# Shaping an antibody against a cyanobacterial DUF4258 protein

A phenylalanine sits among the charged residues of one helix in this target, a DUF4258 domain-containing protein from Cyanophyceae. That helix and a neighboring strand form the main site for an antibody Fv. All structures and binding effects here come from computation, not experiment.

Target: MAWKAEQEKREWHPATHSNRCFDIEKRLRDEGLDVKLVEYARTTDSILKVACIFEGPDADPHAERWKSYQETD

Starting antibody: VH: EVQLQQSGAELVKPGSSVKISCKTSGDSFDVEIFNWVKQSHGKSLEWIGNINLEYGITRYNQKFKGKATLTVDKSSSTAYIQLNSLTSEDSAVYYCARRDIDDDDDDLEDYYYWGQGTTLTVSS VL: DIVMTQSPASLSASVGDTVTITCRASEFILSPATWYQQKQGGSPQLLVYADNNRDDAVPSRFSGSGSGTQFSLKINRLQPEDFGTYYCQHQTLSGSAFGGGTKLEIK

Predicted complex (target, then binder):
């Protein structure tokens, strides 16, 4: 079944490609967060096609930090 | 078709080290991840860790930190596991397995491949 | 770390039987379990991944089900080539755990 953002309980961040998920992981960890990249999924967005999915003690699906990463043009 | 070819069987003495290789031939993908798995005789599969080919990012099962070191040679598409301070408990078959991700166009597709295994025997 | 507890450890069955192998995860997991078959002397072979997807070469008599902490592999109309050892796996990009295996033997 297709992945749905509204049903995702874990912290996730959109990206243009799956390999960008590793860049997001590095940035989060460099900020001192204990998180790890555990999976990715296809979004419905034509540009931000990938959802990078994170778990860990500091993972928080409601954190606003994801907005700053979406501006990585 | 992706093929994984592992280096040959090893017979070594306790206290030594060994390096096992896993060479890939075939298709290229957007994300290529080598996993290493241990299987002691008559026992289950144990995940050791993985390494991303492009970036060299490693992740380890806590049980194998200090025992195993994972590396890659990107130019030859070869992954390596080095096992240190060997004891008889390290005797096992070691598999490399790839999880590859293709995010071409609008699809995300996973592909899974296994090597043939490398038998390690640690004997006094 | 997530532990996968697989049962039964061994199972005797006849050709034509239907068998079910189960795995329990130590924590709630959101990803489906992956299932492998390993024949004597061979590498593990992927059977079922991501919900109930199968490689084209894998017969439809193999089916996976479950969610959360309980996962099952069902094999209908057992064939002679189905005897071997079966493993469940929880796999993520950052880690993996295997069940202890189920040896399926001919009765």
């Amino acid at each position: 079944m297709a992945w749905k953002a509204e049903q995702e309980k874990r912290e996730w961040h959109p990206a243009t490609h799956s390999n960008r998920c590793f860049d997001i992981e590095k940035r989060l960890r460099d900020e001192g967060l204990d998180v790890k990249l555990v999976e990715y999924a296809r979004t419905t967005d034509s540009i931000l096609k990938v959802a990078c999915i994170f778990e860990g003690p500091d993972a928080d699906p409601h954190a606003e930090r994801w907005k700053s990463y979406q501006e990585t043009d | 078709e992706v093929q994984l070819q592992q280096s040959g069987a090893e017979l070594v003495k306790p206290g030594s080290s060994v390096k096992i290789s896993c060479k890939t031939s075939g298709d290229s993908f957007d994300v290529e991840i080598f996993n290493w798995v241990k299987q002691s005789h008559g026992k289950s599969l144990e995940w050791i860790g993985n390494i991303n080919l492009e970036y060299g990012i490693t992740r380890y099962n806590q049980k194998f930190k200090g025992k195993a070191t994972l590396t890659v040679d990107k130019s030859s598409s070869t992954a390596y596991i080095q096992l240190n301070s060997l004891t008889s408990e390290d005797s096992a078959v070691y598999y490399c397995a790839r999880r590859d991700i293709d995010d071409d166009d609008d699809d995300l597709e996973d592909y899974y491949y296994w090597g043939q295994g490398t038998t390690l025997t640690v004997s006094s | 770390d997530i532990v996968m507890t697989q049962s039964p450890a061994s199972l005797s069955a006849s050709v034509g039987d239907t068998v079910t192998i189960t795995c329990r995860a130590s924590e709630f997991i959101l990803s489906p379990a992956t299932w492998y078959q390993q024949k004597q002397g061979g590498s593990p072979q992927l059977l079922v991944y991501a919900d109930n997807n199968r490689d084209d070469a894998v017969p439809s008599r193999f089916s996976g089900s479950g969610s959360g902490t309980q996962f099952s592999l069902k094999i209908n109309r057992l064939q002679p080539e189905d005897f071997g050892t079966y493993y469940c796996q929880h796999q993520t990009l950052s880690g993996s755990a295997f069940g202890g295996g189920t040896k399926l033997e001919i009765k």

Numbering is sequential along each chain. Antibody residues are marked heavy-chain or light-chain, and all others belong to the target. Each mutant is compared with the parent sequence, the best design so far.

## Heavy-chain E32Q and I57L, light-chain S31N

Heavy-chain Ile57 grazes the target's Phe22, while heavy-chain Glu32 and light-chain Ser31 make no lasting contact. What does changing all three do?

Result: The mutant is expected to be a stronger binder and becomes the parent sequence. Heavy-chain Leu57 rests against Glu25, Lys26 and Arg29, and light-chain Asn31 hydrogen-bonds to Glu39. Either could help, whereas heavy-chain Gln32 makes no steady contact.

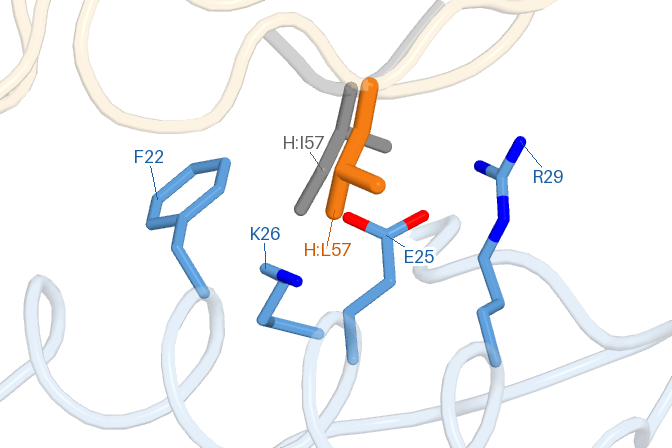
Heavy-chain I57L, with the old side chain gray, the new one orange, and target Phe22, Glu25, Lys26 and Arg29 blue. In every panel, a dashed line is a polar contact in that particular model; the discussion ignores those that don't recur across predictions.

## Heavy-chain L57K and L108V

Heavy-chain Leu57 lies along Glu25, Lys26 and Arg29, and heavy-chain Leu108 against Tyr40, Ala41 and Arg42. How do lysine and valine compare?

Result: The pair is predicted to be harmful. Heavy-chain Lys57 brings positive charge near Arg29, and the shorter heavy-chain Val108 retains only Arg42. Repulsion or lost packing may be responsible.

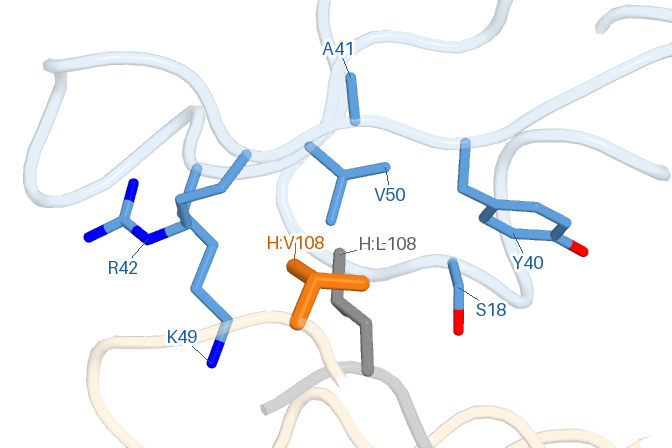
Heavy-chain L108V beside target Tyr40, Ala41 and Arg42.

## Heavy-chain V31P, Y55F and D104Q

Heavy-chain Val31 touches Asn19 and Phe22, and heavy-chain Asp104 has no steady partner. Heavy-chain Tyr55 contacts Phe22 and Lys26 and hydrogen-bonds to Asp23. What follows from replacing them?

Result: A weaker binder is expected. Heavy-chain Phe55 lacks the hydroxyl to bond with Asp23, and heavy-chain Pro31 loses Phe22. Both losses plausibly matter.

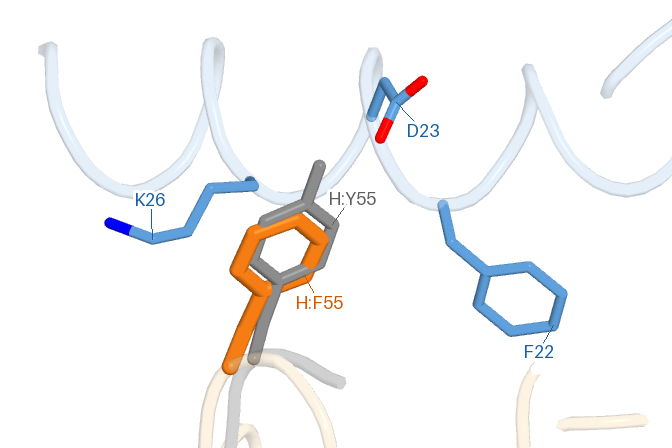
Heavy-chain Y55F with target Phe22, Asp23 and Lys26.

## Light-chain T92L and L93I

Light-chain Thr92 touches Val38. Light-chain Leu93 meets Phe22 and the strand from Leu37 to Tyr40, bonding backbone to backbone with Val38. How do leucine and isoleucine fare here?

Result: The mutations are predicted to be helpful, and both enter the parent sequence. Light-chain Leu92 reaches Val38 and Glu39, light-chain Ile93 keeps the backbone bond, and light-chain Ser94 adds another to Val38. These aliphatic side chains may seat the loop better along the strand.

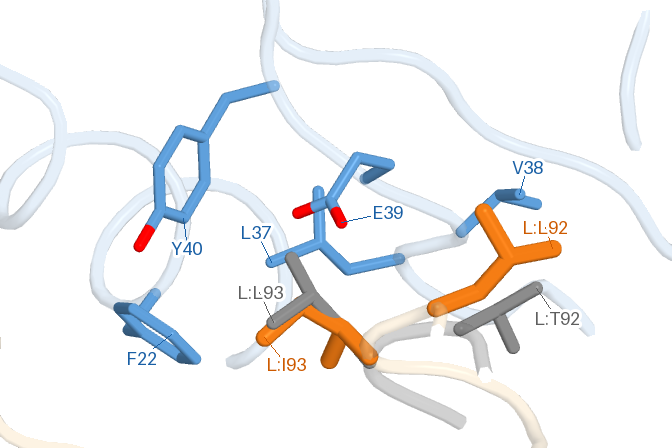
Light-chain T92L and L93I near target Phe22 and Leu37 through Tyr40.

## Heavy-chain L108W, light-chain N31D and L92F

Heavy-chain Leu108 contacts Tyr40 through Arg42, plus Val50. Light-chain Asn31 hydrogen-bonds to Glu39, and light-chain Leu92 covers Val38 and Glu39. What do two rings and an acid change?

Result: This mutant is expected to be a weaker binder. Heavy-chain Trp108 gains no new partners, light-chain Phe92 makes only glancing contact, and light-chain Asp31 loses the bond to Glu39, perhaps through repulsion. The salt bridge from heavy-chain Arg99 to Glu39 also disappears.

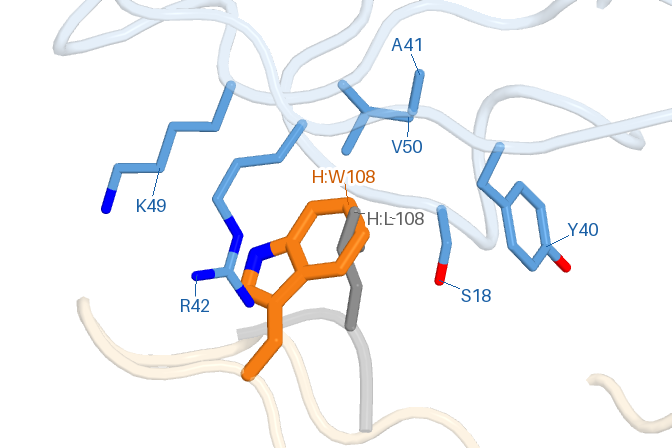
Heavy-chain L108W among target Tyr40, Ala41, Arg42 and Val50.

## Light-chain L30D

Light-chain Leu30 leans on Trp3, near the target's N-terminus. What happens with aspartate there?

Result: The mutation is predicted to be harmless but brings no clear gain, so it is not kept. Light-chain Asp30 leaves Trp3 and just brushes Arg10, suggesting that the tryptophan contact contributes little.

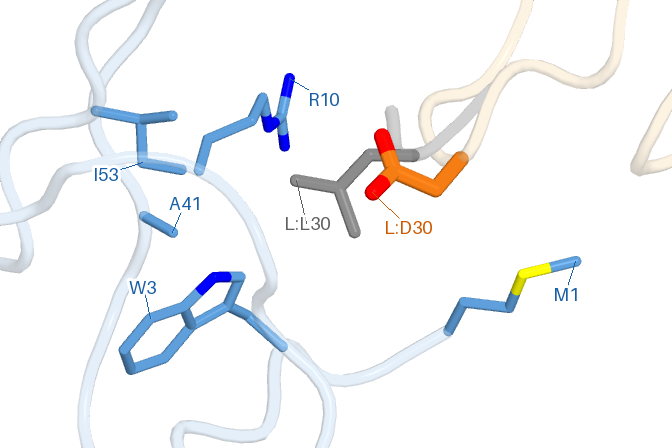
Light-chain L30D with target Met1, Trp3 and Arg10.

## Heavy-chain I101F

Heavy-chain Ile101 touches Ser18, Phe22 and Tyr40, where helix meets strand. How does a ring compare?

Result: The mutant is expected to be a stronger binder and takes over as the parent sequence. Heavy-chain Phe101 contacts Asn19, Phe22 and Tyr40, and heavy-chain Leu108 gains a backbone hydrogen bond to Tyr40. The broad ring probably fits the two target aromatics better than isoleucine does.

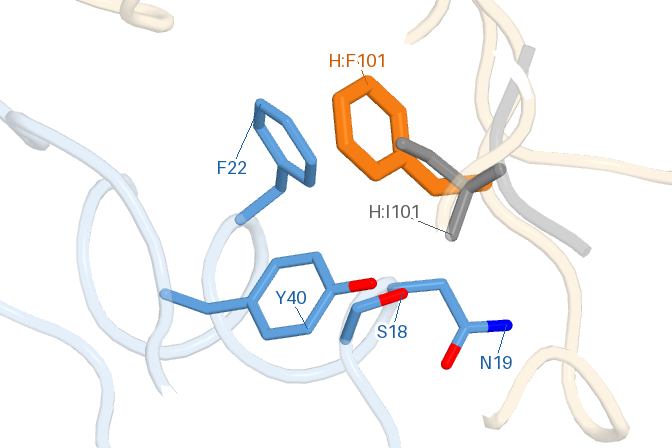
Heavy-chain I101F with target Ser18, Asn19, Phe22 and Tyr40.

## Heavy-chain Y55Q, R59H and R99H

Heavy-chain Tyr55 engages Phe22, Asp23 and Lys26, while heavy-chain Arg59 and Arg99 form salt bridges with Glu25 and Glu39, respectively. What do glutamine and two histidines do?

Result: Together they are predicted to be harmful. Heavy-chain Gln55 hydrogen-bonds to Asn19 and Asp23 but loses Lys26. Heavy-chain His59 holds Glu25 by only a hydrogen bond, and heavy-chain His99 has no steady partner. Losing the ring, the salt bridges or both could explain the decline.

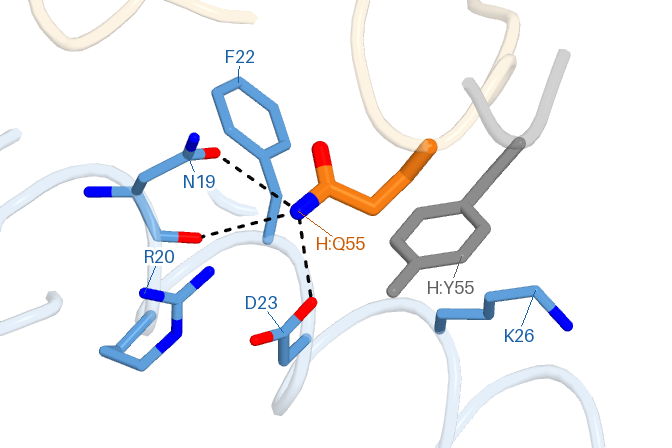
Heavy-chain Y55Q near target Asn19, Phe22, Asp23 and Lys26.

## Heavy-chain L108W, light-chain I93K and S94Y

Heavy-chain Leu108 bonds to Tyr40 through its backbone. Light-chain Ile93 touches Phe22, Leu37 and Glu39, light-chain Ser94 touches Lys36, and both pair with the Val38 backbone. How do longer side chains fare?

Result: The mutant is expected to be a much weaker binder. Heavy-chain Trp108 contacts Ala41, Arg42 and Val50, but light-chain Lys93 hardly meets the target and light-chain Tyr94 lies against Glu55. Both backbone bonds to Val38 vanish, a likely source of the damage.

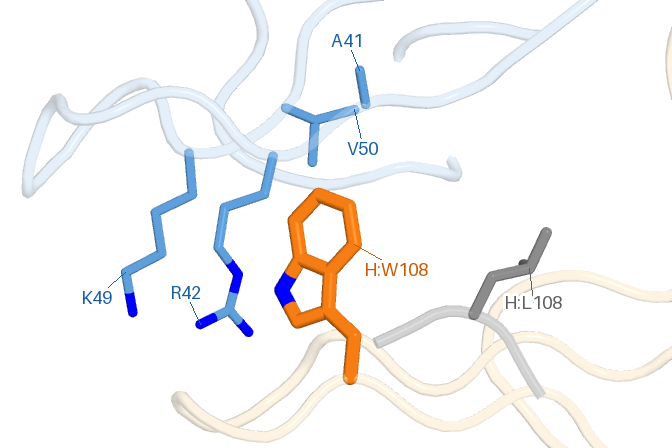
Heavy-chain L108W beside target Ala41, Arg42 and Val50, with the old binder overlaid on the new pose.

## Heavy-chain Y55Q

Heavy-chain Tyr55 lies against Phe22 and Lys26 while bonding to Asp23. What does glutamine do on its own?

Result: It is predicted to be very harmful. Heavy-chain Gln55 still touches Phe22 and bonds to Asn19 and Asp23, but loses Lys26. Hydrogen bonds apparently cannot replace the ring's packing. The contacts do not explain why the earlier mutant containing this change suffers less.

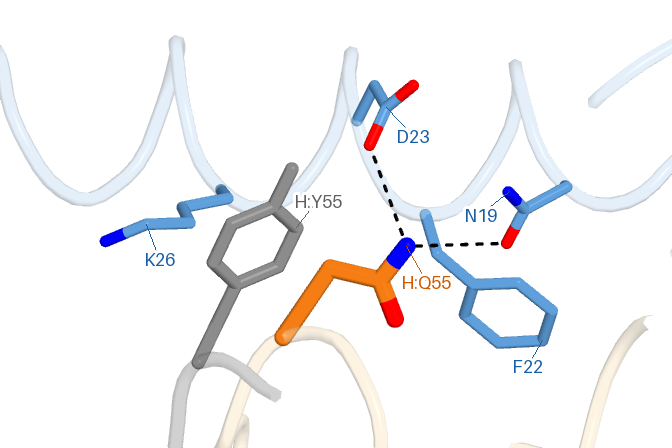
Heavy-chain Y55Q with target Asn19, Phe22, Asp23 and Lys26.

## Heavy-chain N52L and L108N, light-chain L30E

Heavy-chain Asn52 skims Phe22, heavy-chain Leu108 has its backbone bond to Tyr40, and light-chain Leu30 touches Met1 and Trp3. What comes of swapping polar and nonpolar residues?

Result: A much weaker binder is expected, and the antibody shifts on the target. Heavy-chain Leu52 meets Phe22 and light-chain Glu30 meets Arg10, but heavy-chain Asn108 loses the Tyr40 bond and heavy-chain Tyr55 lets go of Asp23. The shift cannot be traced to one mutation.

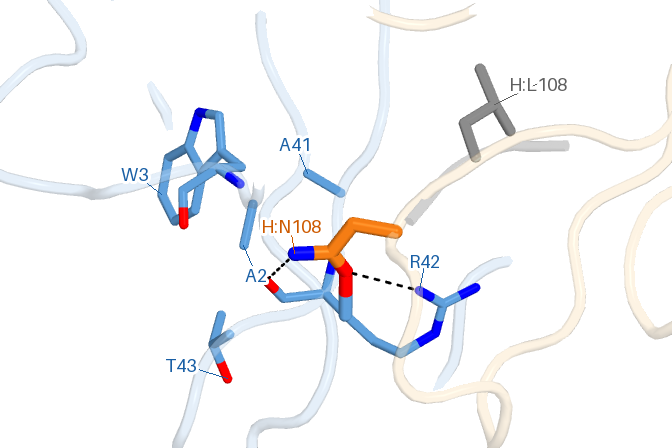
Heavy-chain L108N near target Ala2, Trp3 and Arg42, with the old binder overlaid on the new pose.

## Heavy-chain R59T, light-chain N31D and S94Y

Heavy-chain Arg59 pairs with Glu25 while sitting near Arg29. Light-chain Asn31 grazes Glu39, and light-chain Ser94 contacts Lys36 and bonds to the Val38 backbone. How does the interface respond to these replacements?

Result: The combination is predicted to be very harmful. No reliable bound arrangement emerges, so new contacts cannot be read. Removing a salt bridge or crowding the strand are only possible explanations.

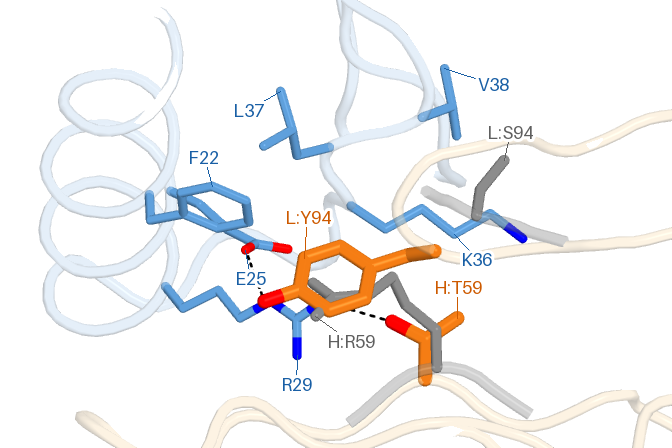
Heavy-chain R59T and light-chain S94Y with target Glu25, Arg29, Lys36 and Val38.

## Heavy-chain L57R and F101S

Heavy-chain Leu57 spans Glu25, Lys26 and Arg29, and heavy-chain Phe101 meets Asn19, Phe22 and Tyr40. What do arginine and serine offer?

Result: This mutant is expected to be a weaker binder. Heavy-chain Arg57 gains a salt bridge to Glu25 but sits near the like-charged Arg29. Heavy-chain Ser101 trades the ring's contacts for a hydrogen bond to Ser18. Either exchange could be costly.

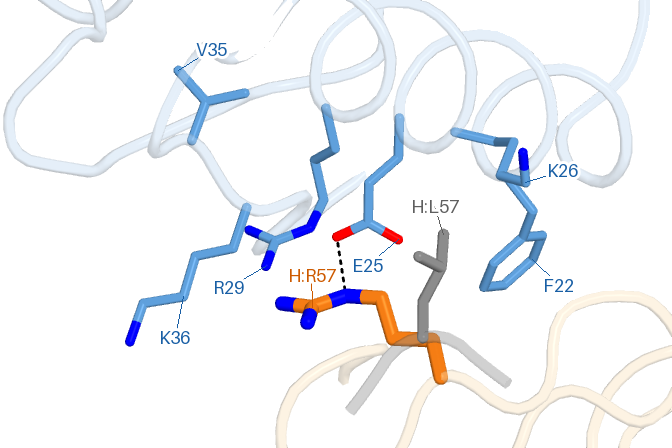
Heavy-chain L57R beside target Glu25, Lys26 and Arg29.

## Heavy-chain Y55T and F101I

Heavy-chain Tyr55 and Phe101 both touch Phe22, the former also engaging Asp23 and Lys26, the latter Asn19 and Tyr40. What if both become branched residues?

Result: The pair is predicted to be very harmful. Heavy-chain Thr55 scarcely reaches the helix, and heavy-chain Ile101 keeps Phe22 and Tyr40 but loses Asn19. Giving up both rings probably leaves Phe22 poorly covered.

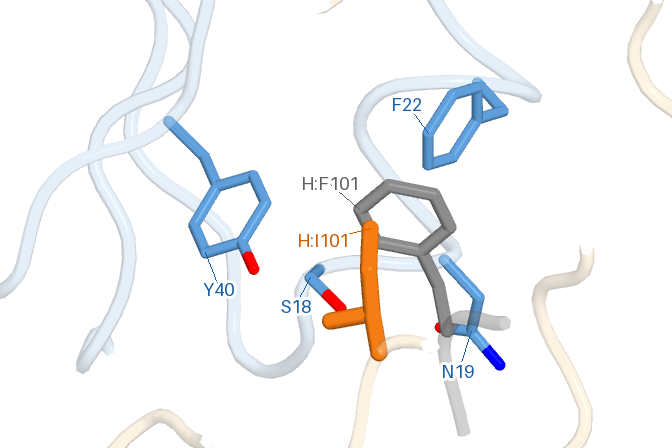
Heavy-chain F101I with target Asn19, Phe22 and Tyr40.

## Heavy-chain T58D, light-chain L92F and I93Y

Heavy-chain Thr58 bonds through its backbone to Arg29. Light-chain Leu92 covers Val38 and Glu39, and light-chain Ile93 sits between Phe22 and the strand. How do an acid and two aromatics perform?

Result: The mutant is expected to be a much weaker binder. Heavy-chain Asp58 adds a salt bridge to Arg29, and light-chain Tyr93 reaches as far as Ser18 and Cys21. However, light-chain Phe92 only brushes Val38, and heavy-chain Arg99 loses Glu39. The added bulk may disturb neighboring contacts.

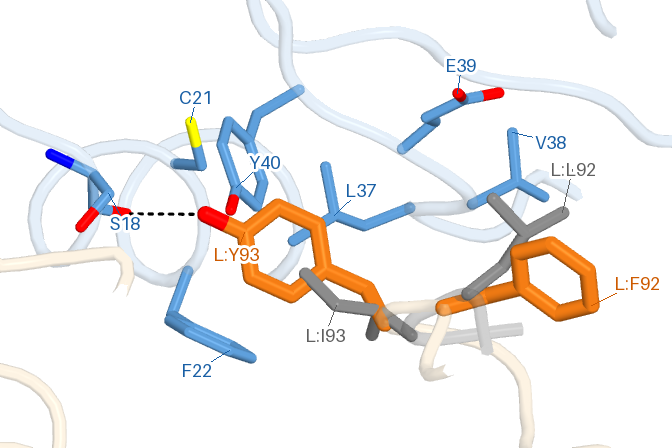
Light-chain L92F and I93Y near target Ser18, Cys21, Phe22, Val38 and Glu39.

## Heavy-chain F101S

Heavy-chain Phe101 rests against Asn19, Phe22 and Tyr40. What does serine do alone?

Result: The mutation is predicted to be harmful. Heavy-chain Ser101 again bonds to Ser18, which seems a poor return for the lost packing. This mutation could therefore account for the earlier decline alongside heavy-chain L57R.

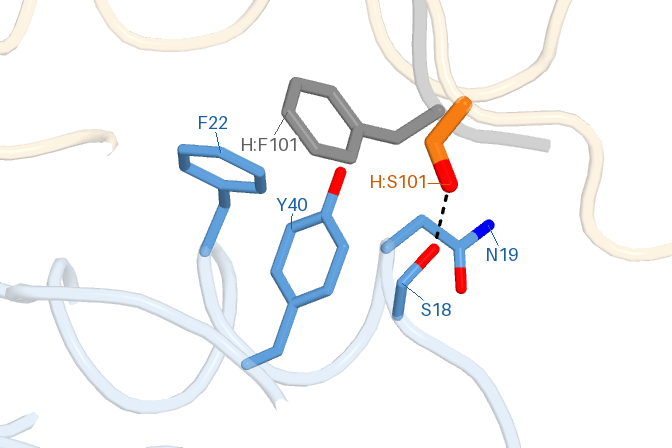
Heavy-chain F101S with target Ser18, Asn19, Phe22 and Tyr40.

## What this target wants

The best design carries heavy-chain E32Q, I57L and I101F with light-chain S31N, T92L and L93I. Its modelled interface is confident, and it is expected to be a much stronger binder than the starting antibody.

Final antibody: VH: EVQLQQSGAELVKPGSSVKISCKTSGDSFDVQIFNWVKQSHGKSLEWIGNINLEYGLTRYNQKFKGKATLTVDKSSSTAYIQLNSLTSEDSAVYYCARRDFDDDDDDLEDYYYWGQGTTLTVSS VL: DIVMTQSPASLSASVGDTVTITCRASEFILNPATWYQQKQGGSPQLLVYADNNRDDAVPSRFSGSGSGTQFSLKINRLQPEDFGTYYCQHQLISGSAFGGGTKLEIK

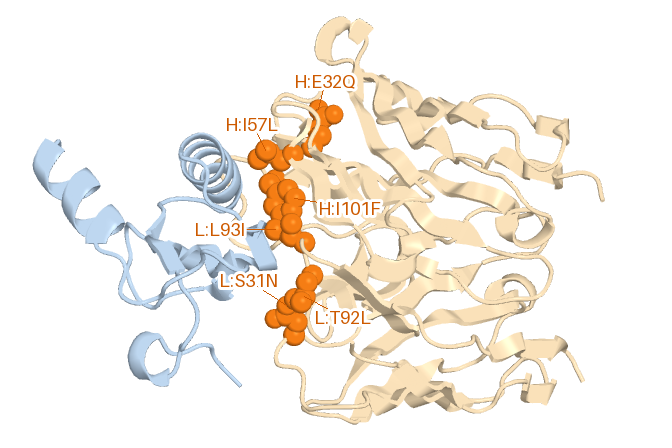
The final complex, with the target pale blue, the antibody pale orange and the mutated side chains as orange spheres.

The predictions favor aromatic rings around the target's Phe22. Single mutations give the clearest support: tyrosine at heavy-chain 55, which also bonds to Asp23, and phenylalanine at heavy-chain 101, which also reaches Tyr40. Smaller polar replacements do worse despite making hydrogen bonds.

Other preferences rest on combined mutations and are less certain. Along the strand, they point to light-chain Leu92, Ile93 and a small Ser94, preserving the backbone bonds to Val38. They also favor leucine at heavy-chain 57 and 108, and arginine at heavy-chain 59 and 99 to pair with Glu25 and Glu39.

The changes to avoid, by these predictions, are removing either ring, placing aromatics at light-chain 92 to 94 or lysine at light-chain 93, and perhaps adding positive charge beside Arg29 or negative charge beside Glu39.